Sequence changes in a minibinder against an Aerococcus ROK family protein

Target, a ROK family protein from Aerococcus (possibly a single domain): MYSGYTIPAYQGSNFKQAIEADLGLPMSILNDVNAAAYGEFWLGDYASDASLICLTIGTGVGGAVLIDGKIHFGRKFSAGEVGYLPLGEDRFQDLASTTALCQSYAGLTGRDRVTGLDVFAAYQAGDAKADQAIGQFTSSLAQGLLPMIYLLNPDAIILGGGVMAQSDILLPKIKQALAEWIESDFFLPESIEAASLGNEAGRLGAVYHFLKEHPELSK

Starting design, a 65-residue minibinder: MKYRLRIERVNGNWAVSLDNLDDGESILHLVFPGDVDLEKLADVLRKKVSLFFDDLDDLSIEIDV

This is the structural model for those sequences.
Amino acid sequence: MYSGYTIPAYQGSNFKQAIEADLGLPMSILNDVNAAAYGEFWLGDYASDASLICLTIGTGVGGAVLIDGKIHFGRKFSAGEVGYLPLGEDRFQDLASTTALCQSYAGLTGRDRVTGLDVFAAYQAGDAKADQAIGQFTSSLAQGLLPMIYLLNPDAIILGGGVMAQSDILLPKIKQALAEWIESDFFLPESIEAASLGNEAGRLGAVYHFLKEHPELSK
Amino acid sequence: MKYRLRIERVNGNWAVSLDNLDDGESILHLVFPGDVDLEKLADVLRKKVSLFFDDLDDLSIEIDV
């Protein structure tokens, strides 16, 4: 399973350079999480010099970091791989992914296979085990966010991924869990929001990045 | 694995996504100047994506204008 990790190895020197050599014109390349982050940043209500943490919560957890309005790529284009951060004896994404949520509820109920829709339908029906699984999920997510908040002191956190269709349920729980773990409310970012652009974020963010990198080609 | 390159005209440029058809996720985004010839772009992308992505079983190209 190399979705985000393998792709940074290809977005660097050789692949980009080979294409540019054949075309005789510049191009830009972004992985999916960084592209989505630029899209939300560009078309959202953020200052041009904002610092953001953006997560994509799905099968695993992907991350993007903006510092002063710019994606921080890192030396090997692998900055933002926060799903691998340790959380206790596990990885962050082992506890705070959509996969983790579904597996937690399946384990609590003895069911073999559970979707995210199943979990939230059960929660809405008053199922105490769904409430427990969602509580564990949001607590783990908050605990993983804390070191990022302390390290980066962001203006905002943006949470994406299909599970965030349930943001009316999830955002209050995440904020409550953060308040329980954070040293002081002083450290909290100005906002914690769900991603708003859906499937369009990556495409739009990649165009934004290209325009900033090549202002002479903008029309 | 099966992949698709989706090429679209966006804001006067070519926006390209590399989609994994097995899970429906875009994994990579590329952008090219709008004055690149579309037929040449598609040919170059087909060659280079096939060359650099070792686990491709199939690569298709979809053009949305």
């Amino acid at each position: 399973m190399y979705s985000g990790y393998t792709i940074p190895a290809y977005q660097g020197s050789n692949f980009k350079q080979a294409i540019e050599a054949d075309l005789g014109l510049p191009m830009s390349i972004l992985n999916d999480v960084n592209a989505a982050a630029y899209g939300e940043f560009w078309l959202g209500d953020y200052a041009s010099d904002a610092s953001l943490i953006c997560l994509t919560i799905g099968t695993g957890v992907g991350g993007a970091v903006l510092i002063d309005g710019k994606i921080h790529f890192g030396r090997k284009f692998s900055a933002g791989e926060v799903g691998y951060l340790p959380l206790g004896e596990d990885r962050f994404q082992d506890l705070a992914s959509t996969t983790a949520l579904c597996q937690s509820y399946a384990g609590l109920t003895g069911r073999d296979r559970v979707t995210g829709l199943d979990v939230f339908a059960a929660y809405q029906a008053g199922d105490a085990k769904a409430d427990q699984a969602i509580g564990q999920f949001t607590s783990s997510l908050a605990q993983g966010l804390l070191p990022m908040i302390y390290l980066l002191n962001p203006d905002a956190i943006i949470l994406g991924g299909g599970v965030m269709a349930q943001s009316d349920i999830l955002l209050p729980k995440i904020k409550q869990a953060l308040a329980e773990w954070i040293e002081s409310d002083f450290f909290l970012p100005e906002s914690i929001e769900a991603a708003s652009l859906g499937n369009e974020a990556g495409r739009l963010g990649a165009v934004y990045h290209f325009l900033k990198e090549h202002p002479e080609l903008s029309k | 694995m099966k992949y698709r390159l989706r090429i679209e005209r966006v804001n006067g440029n070519w926006a390209v996504s590399l989609d994994n058809l097995d899970d429906g996720e875009s994994i990579l985004h590329l952008v090219f100047p709008g004055d690149v010839d579309l037929e040449k772009l598609a040919d170059v992308l087909r060659k280079k994506v096939s060359l650099f992505f070792d686990d491709l079983d199939d690569l298709s190209i979809e053009i949305d204008v």

The site centered on a target strand running from Ser28 to Leu30. The binder's third strand paired with it, making backbone hydrogen bonds from Ile27, His29 and Val31 to the target's Asp32, Leu30 and Ser28, respectively. On one side, the binder's helix covered the target's Phe15, Ile19, Asp22 and Leu23. On the other, its sheet met a target helix bearing Arg203, Ala206, Val207 and Phe210. All structures and binding effects described here were computed, not measured.

The first mutant, Val10→Leu, scored about level with the starting design. Either side chain at this position in the binder's first strand lay against the target's Arg203 and Val207, so the extra carbon found no new partner. Valine stayed.

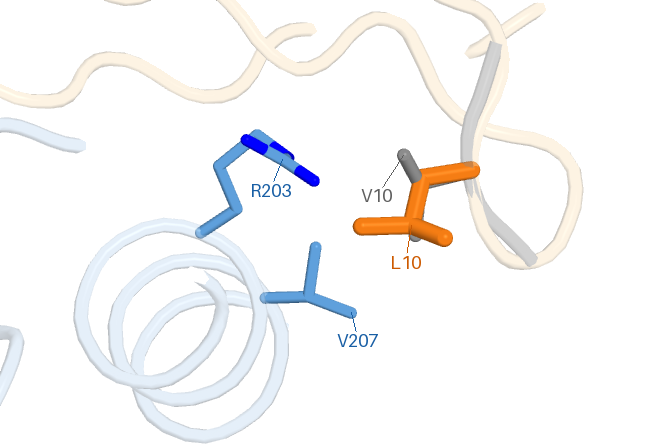
Val10→Leu beside the target's Arg203 and Val207, with the old side chain in gray, the new one in orange and target residues in blue. These views use one predicted model apiece and draw its polar contacts as dashes; the discussion ignores those that don't recur across predictions.

His29→Thr left computed binding essentially unchanged. Threonine preserved the backbone hydrogen bond to the target's Leu30 and the contact with Ala206, but no longer reached Ala35 or Gly202. The main chain probably mattered more here than the ring, though histidine was retained.

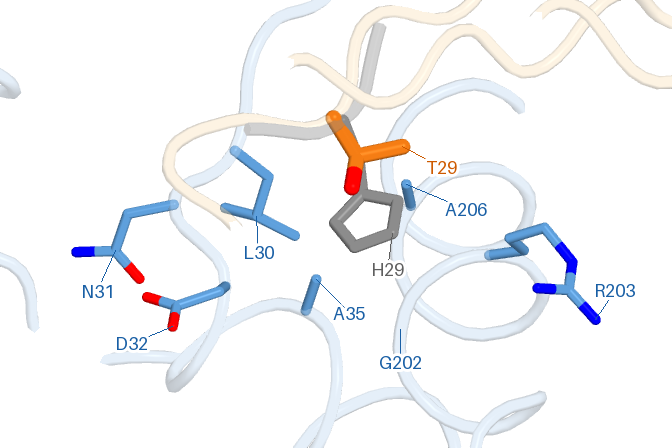
His29→Thr among target residues including Leu30, Ala35, Gly202 and Ala206.

Val44→Ile, in the binder's helix, also made no appreciable difference to the ranking. Valine had touched the target's Ile19, Asp22 and Leu23, whereas isoleucine, although larger, touched only the latter two. The change was set aside.

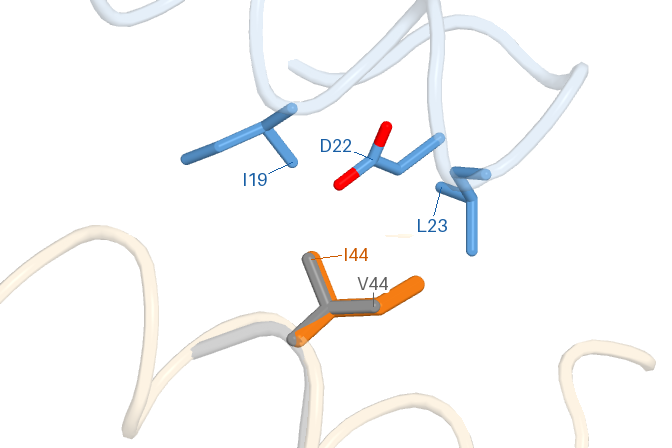
Val44→Ile facing the target's Ile19, Asp22 and Leu23.

The mutant Ser26→Asn/Ile27→Met/Val31→Ala/Val49→Ile ranked alongside the starting design. Asn26 made closer contact with the target's Asp32, but Met27 gave up the backbone hydrogen bond to that residue and the contact with Ile7. Ala31 kept all of valine's partners, and Ile49 still met the target's Phe15. A flat total could have hidden opposing effects, and the set was not adopted.

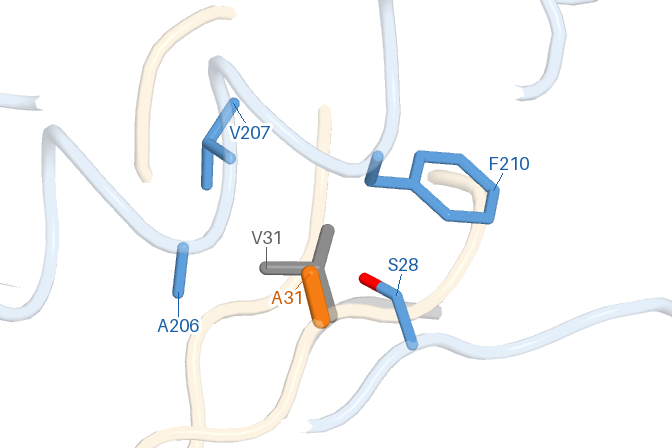
Val31→Ala, one of the mutant's changes, with the target's Ser28, Ala206, Val207 and Phe210.

Val31→Ala on its own was predicted to strengthen binding, and became the best design so far. Alanine held the same backbone bond to the target's Ser28 and the same contacts with Ala206, Val207 and Phe210, so the list of partners did not explain the gain. Possibly a lone methyl fitted more comfortably than a branched side chain between the paired strands and the target helix. The result also suggested that the other changes in the preceding mutant had together offset this benefit.

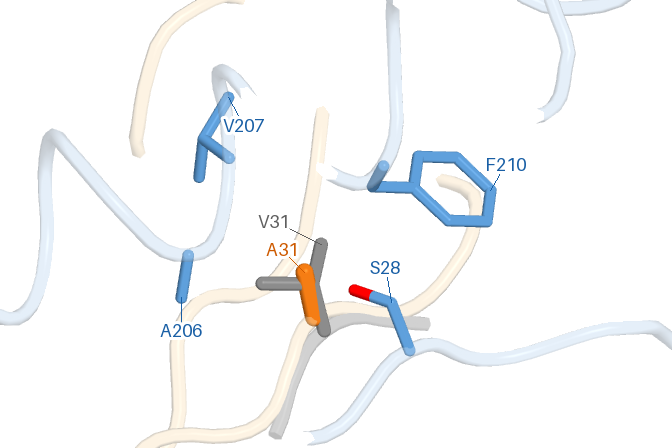
Val31→Ala near the target's Ser28, Ala206, Val207 and Phe210.

With Leu30→Asn/Val36→Ile, computed binding fell steeply, and the binder could no longer be placed reliably. The binder's Leu30 had rested on the target's Met27 and Ile29, and its Val36 on Leu25. Putting a polar amide on that greasy strand surface was the likelier cause, although the two changes were not tested separately. Both were dropped.

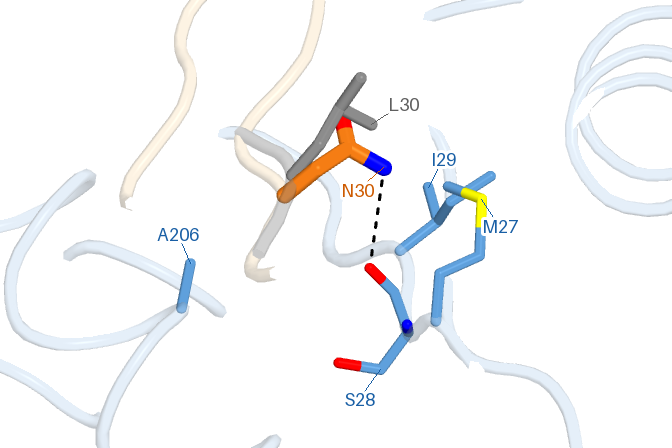
Leu30→Asn shown with the target's Met27, Ser28, Ile29 and Ala206.

Leu18→Phe/Asp35→His scored above the best design so far and replaced it. In a binder loop, Asp35 had only grazed the target's Leu25, while histidine settled against it as the binder's Val36 lost that contact. A largely neutral ring plausibly suited a leucine neighbor better than a carboxylate did. Position 18, in the second strand, had no consistent target contact before or after, but an indirect contribution could not be excluded.

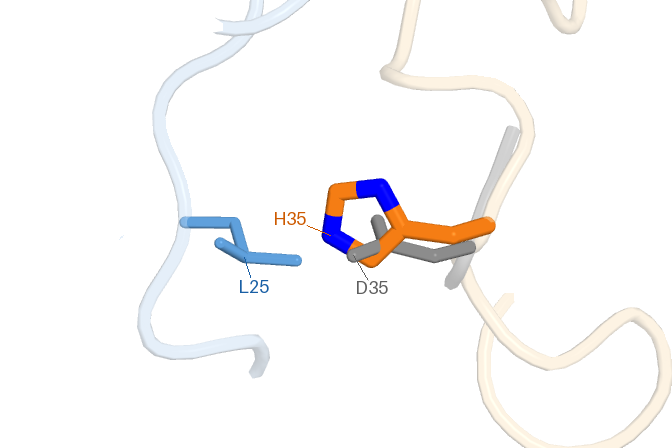
Asp35→His next to the target's Leu25.

Phe32→Tyr was strongly disfavored by the calculation, which yielded no trustworthy binding arrangement. The binder's phenylalanine had sat among the target's Ile19, Leu23 and Met27. Tyrosine adds only a hydroxyl, which presumably found neither room nor a hydrogen-bond partner in this hydrophobic pocket. Phenylalanine was kept.

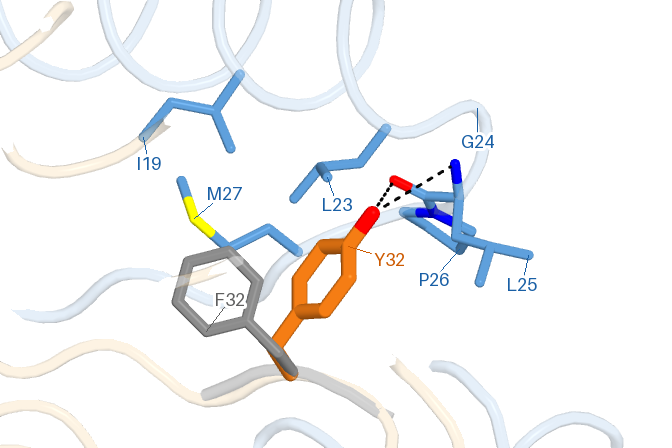
Phe32→Tyr amid target residues including Ile19, Leu23, Leu25 and Met27.

Computed binding went up with Asn13→Leu/Ser17→Asp/Ile27→Val/Leu28→Ser, and all four changes were carried forward. In the second strand, Asn13 had touched only the target's Phe210, whereas leucine spread across Val207, Phe210 and Leu211. Asp17 formed a salt bridge with the target's Arg203, which serine had scarcely reached.

The third strand, meanwhile, gave up contacts. Val27 lost the target's Tyr2 and Ile7 and the backbone bond to Asp32, and Ser28 of the binder kept Ile29 but let go of Ile7, Tyr10 and Asn31. The binder's Phe18 now reached the target's Phe15. The new hydrophobic cover and charge pair may have outweighed the losses, but no single change could be credited.

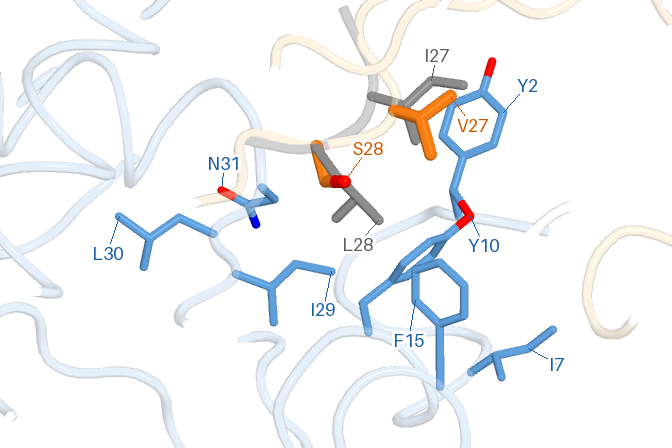
Leu28→Ser and Ile27→Val with target residues including Tyr2, Ile7, Tyr10, Ile29 and Asn31.

Ala15→Val/Val49→Pro ranked far worse than the best design so far and was discarded. Val15 made fuller contact with the target's Arg203 than alanine had, but Pro49 lost valine's contact with the target's Phe15, as did the binder's Phe18. Proline lacks the backbone NH that a helix uses for hydrogen bonding, so a distorted binder helix was a reasonable suspect. Crowding by Val15 remained possible too.

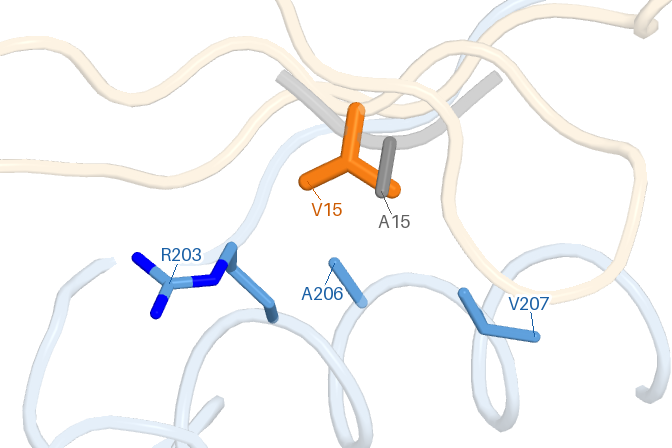
Ala15→Val beside the target's Arg203, Ala206 and Val207.

The calculation was largely indifferent to Glu8→Tyr/Leu30→Met, so neither change was kept. In the first strand, tyrosine traded a salt bridge with the target's Arg203 for a hydrogen bond, while removing a negative charge close to the target's Glu200. Those effects may have canceled. Methionine covered the target's Met27 and Ile29 as leucine had, consistent with a need for a fairly long nonpolar side chain there.

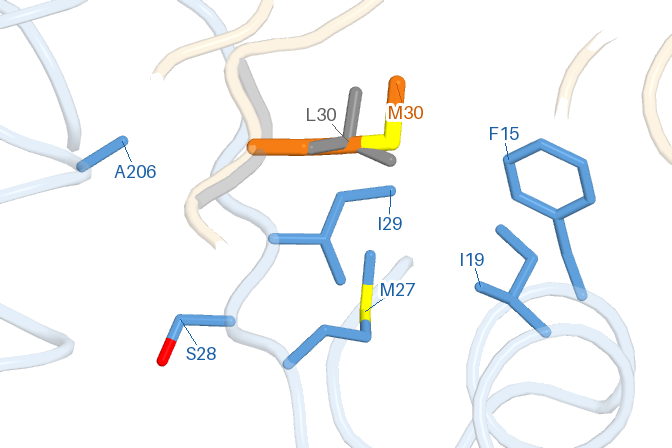
Leu30→Met with target residues including Phe15, Ile19, Met27 and Ile29.

Pro33→Phe was predicted to weaken binding substantially, and proline stayed. Lying just beyond the binder's third strand, proline had bridged the target's Leu25 and Phe210. Phenylalanine kept Phe210 and reached Leu217 but left Leu25, and the binder's Leu13 lost the target's Val207. The compact, rigid proline probably shaped this loop in a way that a bulky aromatic could not.

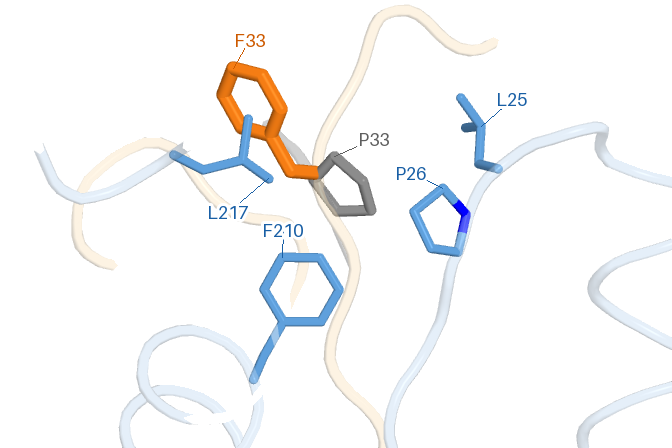
Pro33→Phe near the target's Leu25, Pro26, Phe210 and Leu217.

Lys47→Arg, in the binder's helix, scored much the same as the best design so far. Both residues formed a salt bridge with the target's Asp22, so either positive group appeared to serve. Lysine remained.

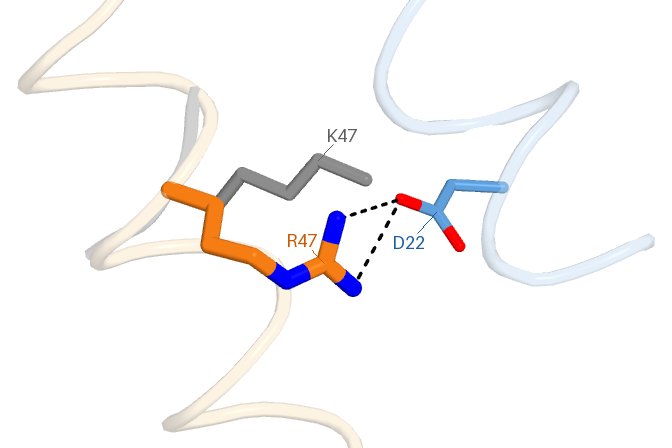
Lys47→Arg opposite the target's Asp22.

Val27→Leu/Leu30→Val/Leu41→Glu/Val44→Ala scored far below the best design so far, with no dependable model of the complex. The binder's Val27 and Leu41 had been marginal to the interface, but its Leu30 had covered the target's Met27 and Ile29, and its Val44 had met Ile19, Asp22 and Leu23. Shortening both may have hollowed out the interface, while a charge at position 41 could have unsettled the binder's own core. The causes could not be separated, and none of the changes was retained.

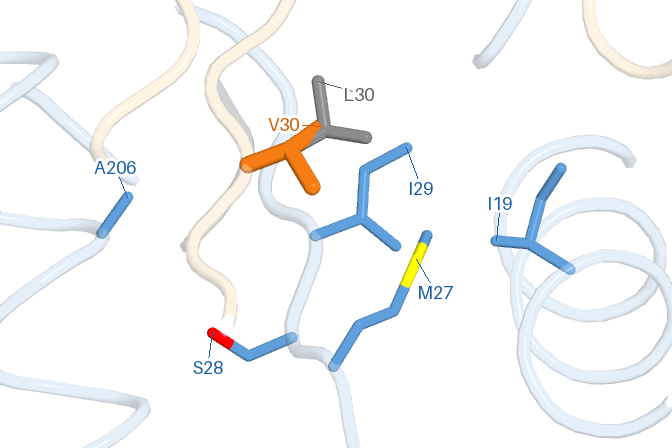
Leu30→Val with the target's Ile19, Met27, Ser28, Ile29 and Ala206.

For Val27→Ala/Ala31→Thr, computed binding went down, and the pair was not taken up. Ala27 restored the backbone bond to the target's Asp32. Thr31 kept its bond to the target's Ser28, added one to the backbone of Ala206, and touched Val207 and Phe210. However, the binder's Leu13 lost contact with Val207, and its Asp17 lay less closely against Arg203. Threonine is branched like valine, so renewed crowding at position 31 would fit the earlier preference for alanine, though this pair did not isolate it.

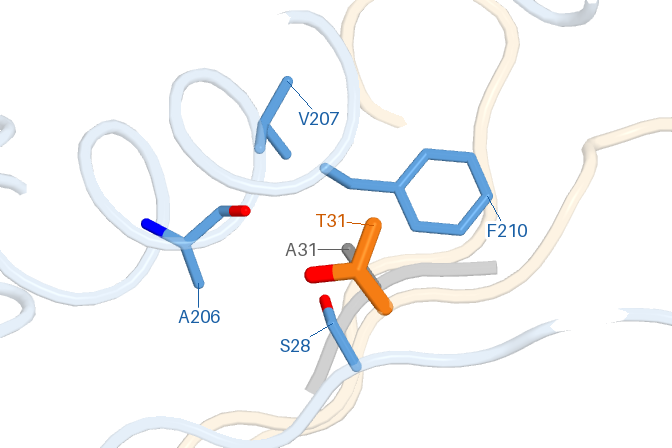
Ala31→Thr alongside the target's Ser28, Ala206, Val207 and Phe210.

The best design overall carried Asn13→Leu/Ser17→Asp/Leu18→Phe/Ile27→Val/Leu28→Ser/Val31→Ala/Asp35→His. It ranked far better than the start in predicted binding, and its interface was modeled with confidence.

Final design: MKYRLRIERVNGLWAVDFDNLDDGESVSHLAFPGHVDLEKLADVLRKKVSLFFDDLDDLSIEIDV

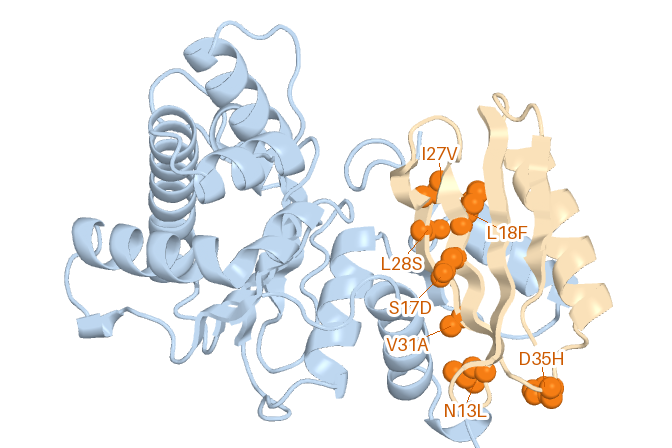
The whole final complex, with the target in pale blue, the binder in pale orange and side chains that differ from the start as orange spheres.

For this target, the predictions favored a binder strand paired through positions 29 and 31 with the target's Leu30 and Ser28. The clearest side-chain preferences were a small alanine at 31, phenylalanine at 32 in the pocket of the target's Ile19, Leu23 and Met27, and proline at 33. Leucine or methionine served at 30. The binder's helix supplied valine or isoleucine at 44, nonpolar cover for the target's Phe15 at 49, 52 and 53, and positive charges at 47 and 48 for Asp22. Leucine at 13 over the target's Val207, Phe210 and Leu211, aspartate at 17 by Arg203, and histidine at 35 on Leu25 were favored only as parts of combined changes.

The calculations argued most directly against tyrosine at 32 and phenylalanine at 33. Less certainly, they disfavored a polar or shortened residue at 30, threonine at 31 and proline within the helix. Extra bulk at 10 or 44 brought no predicted gain.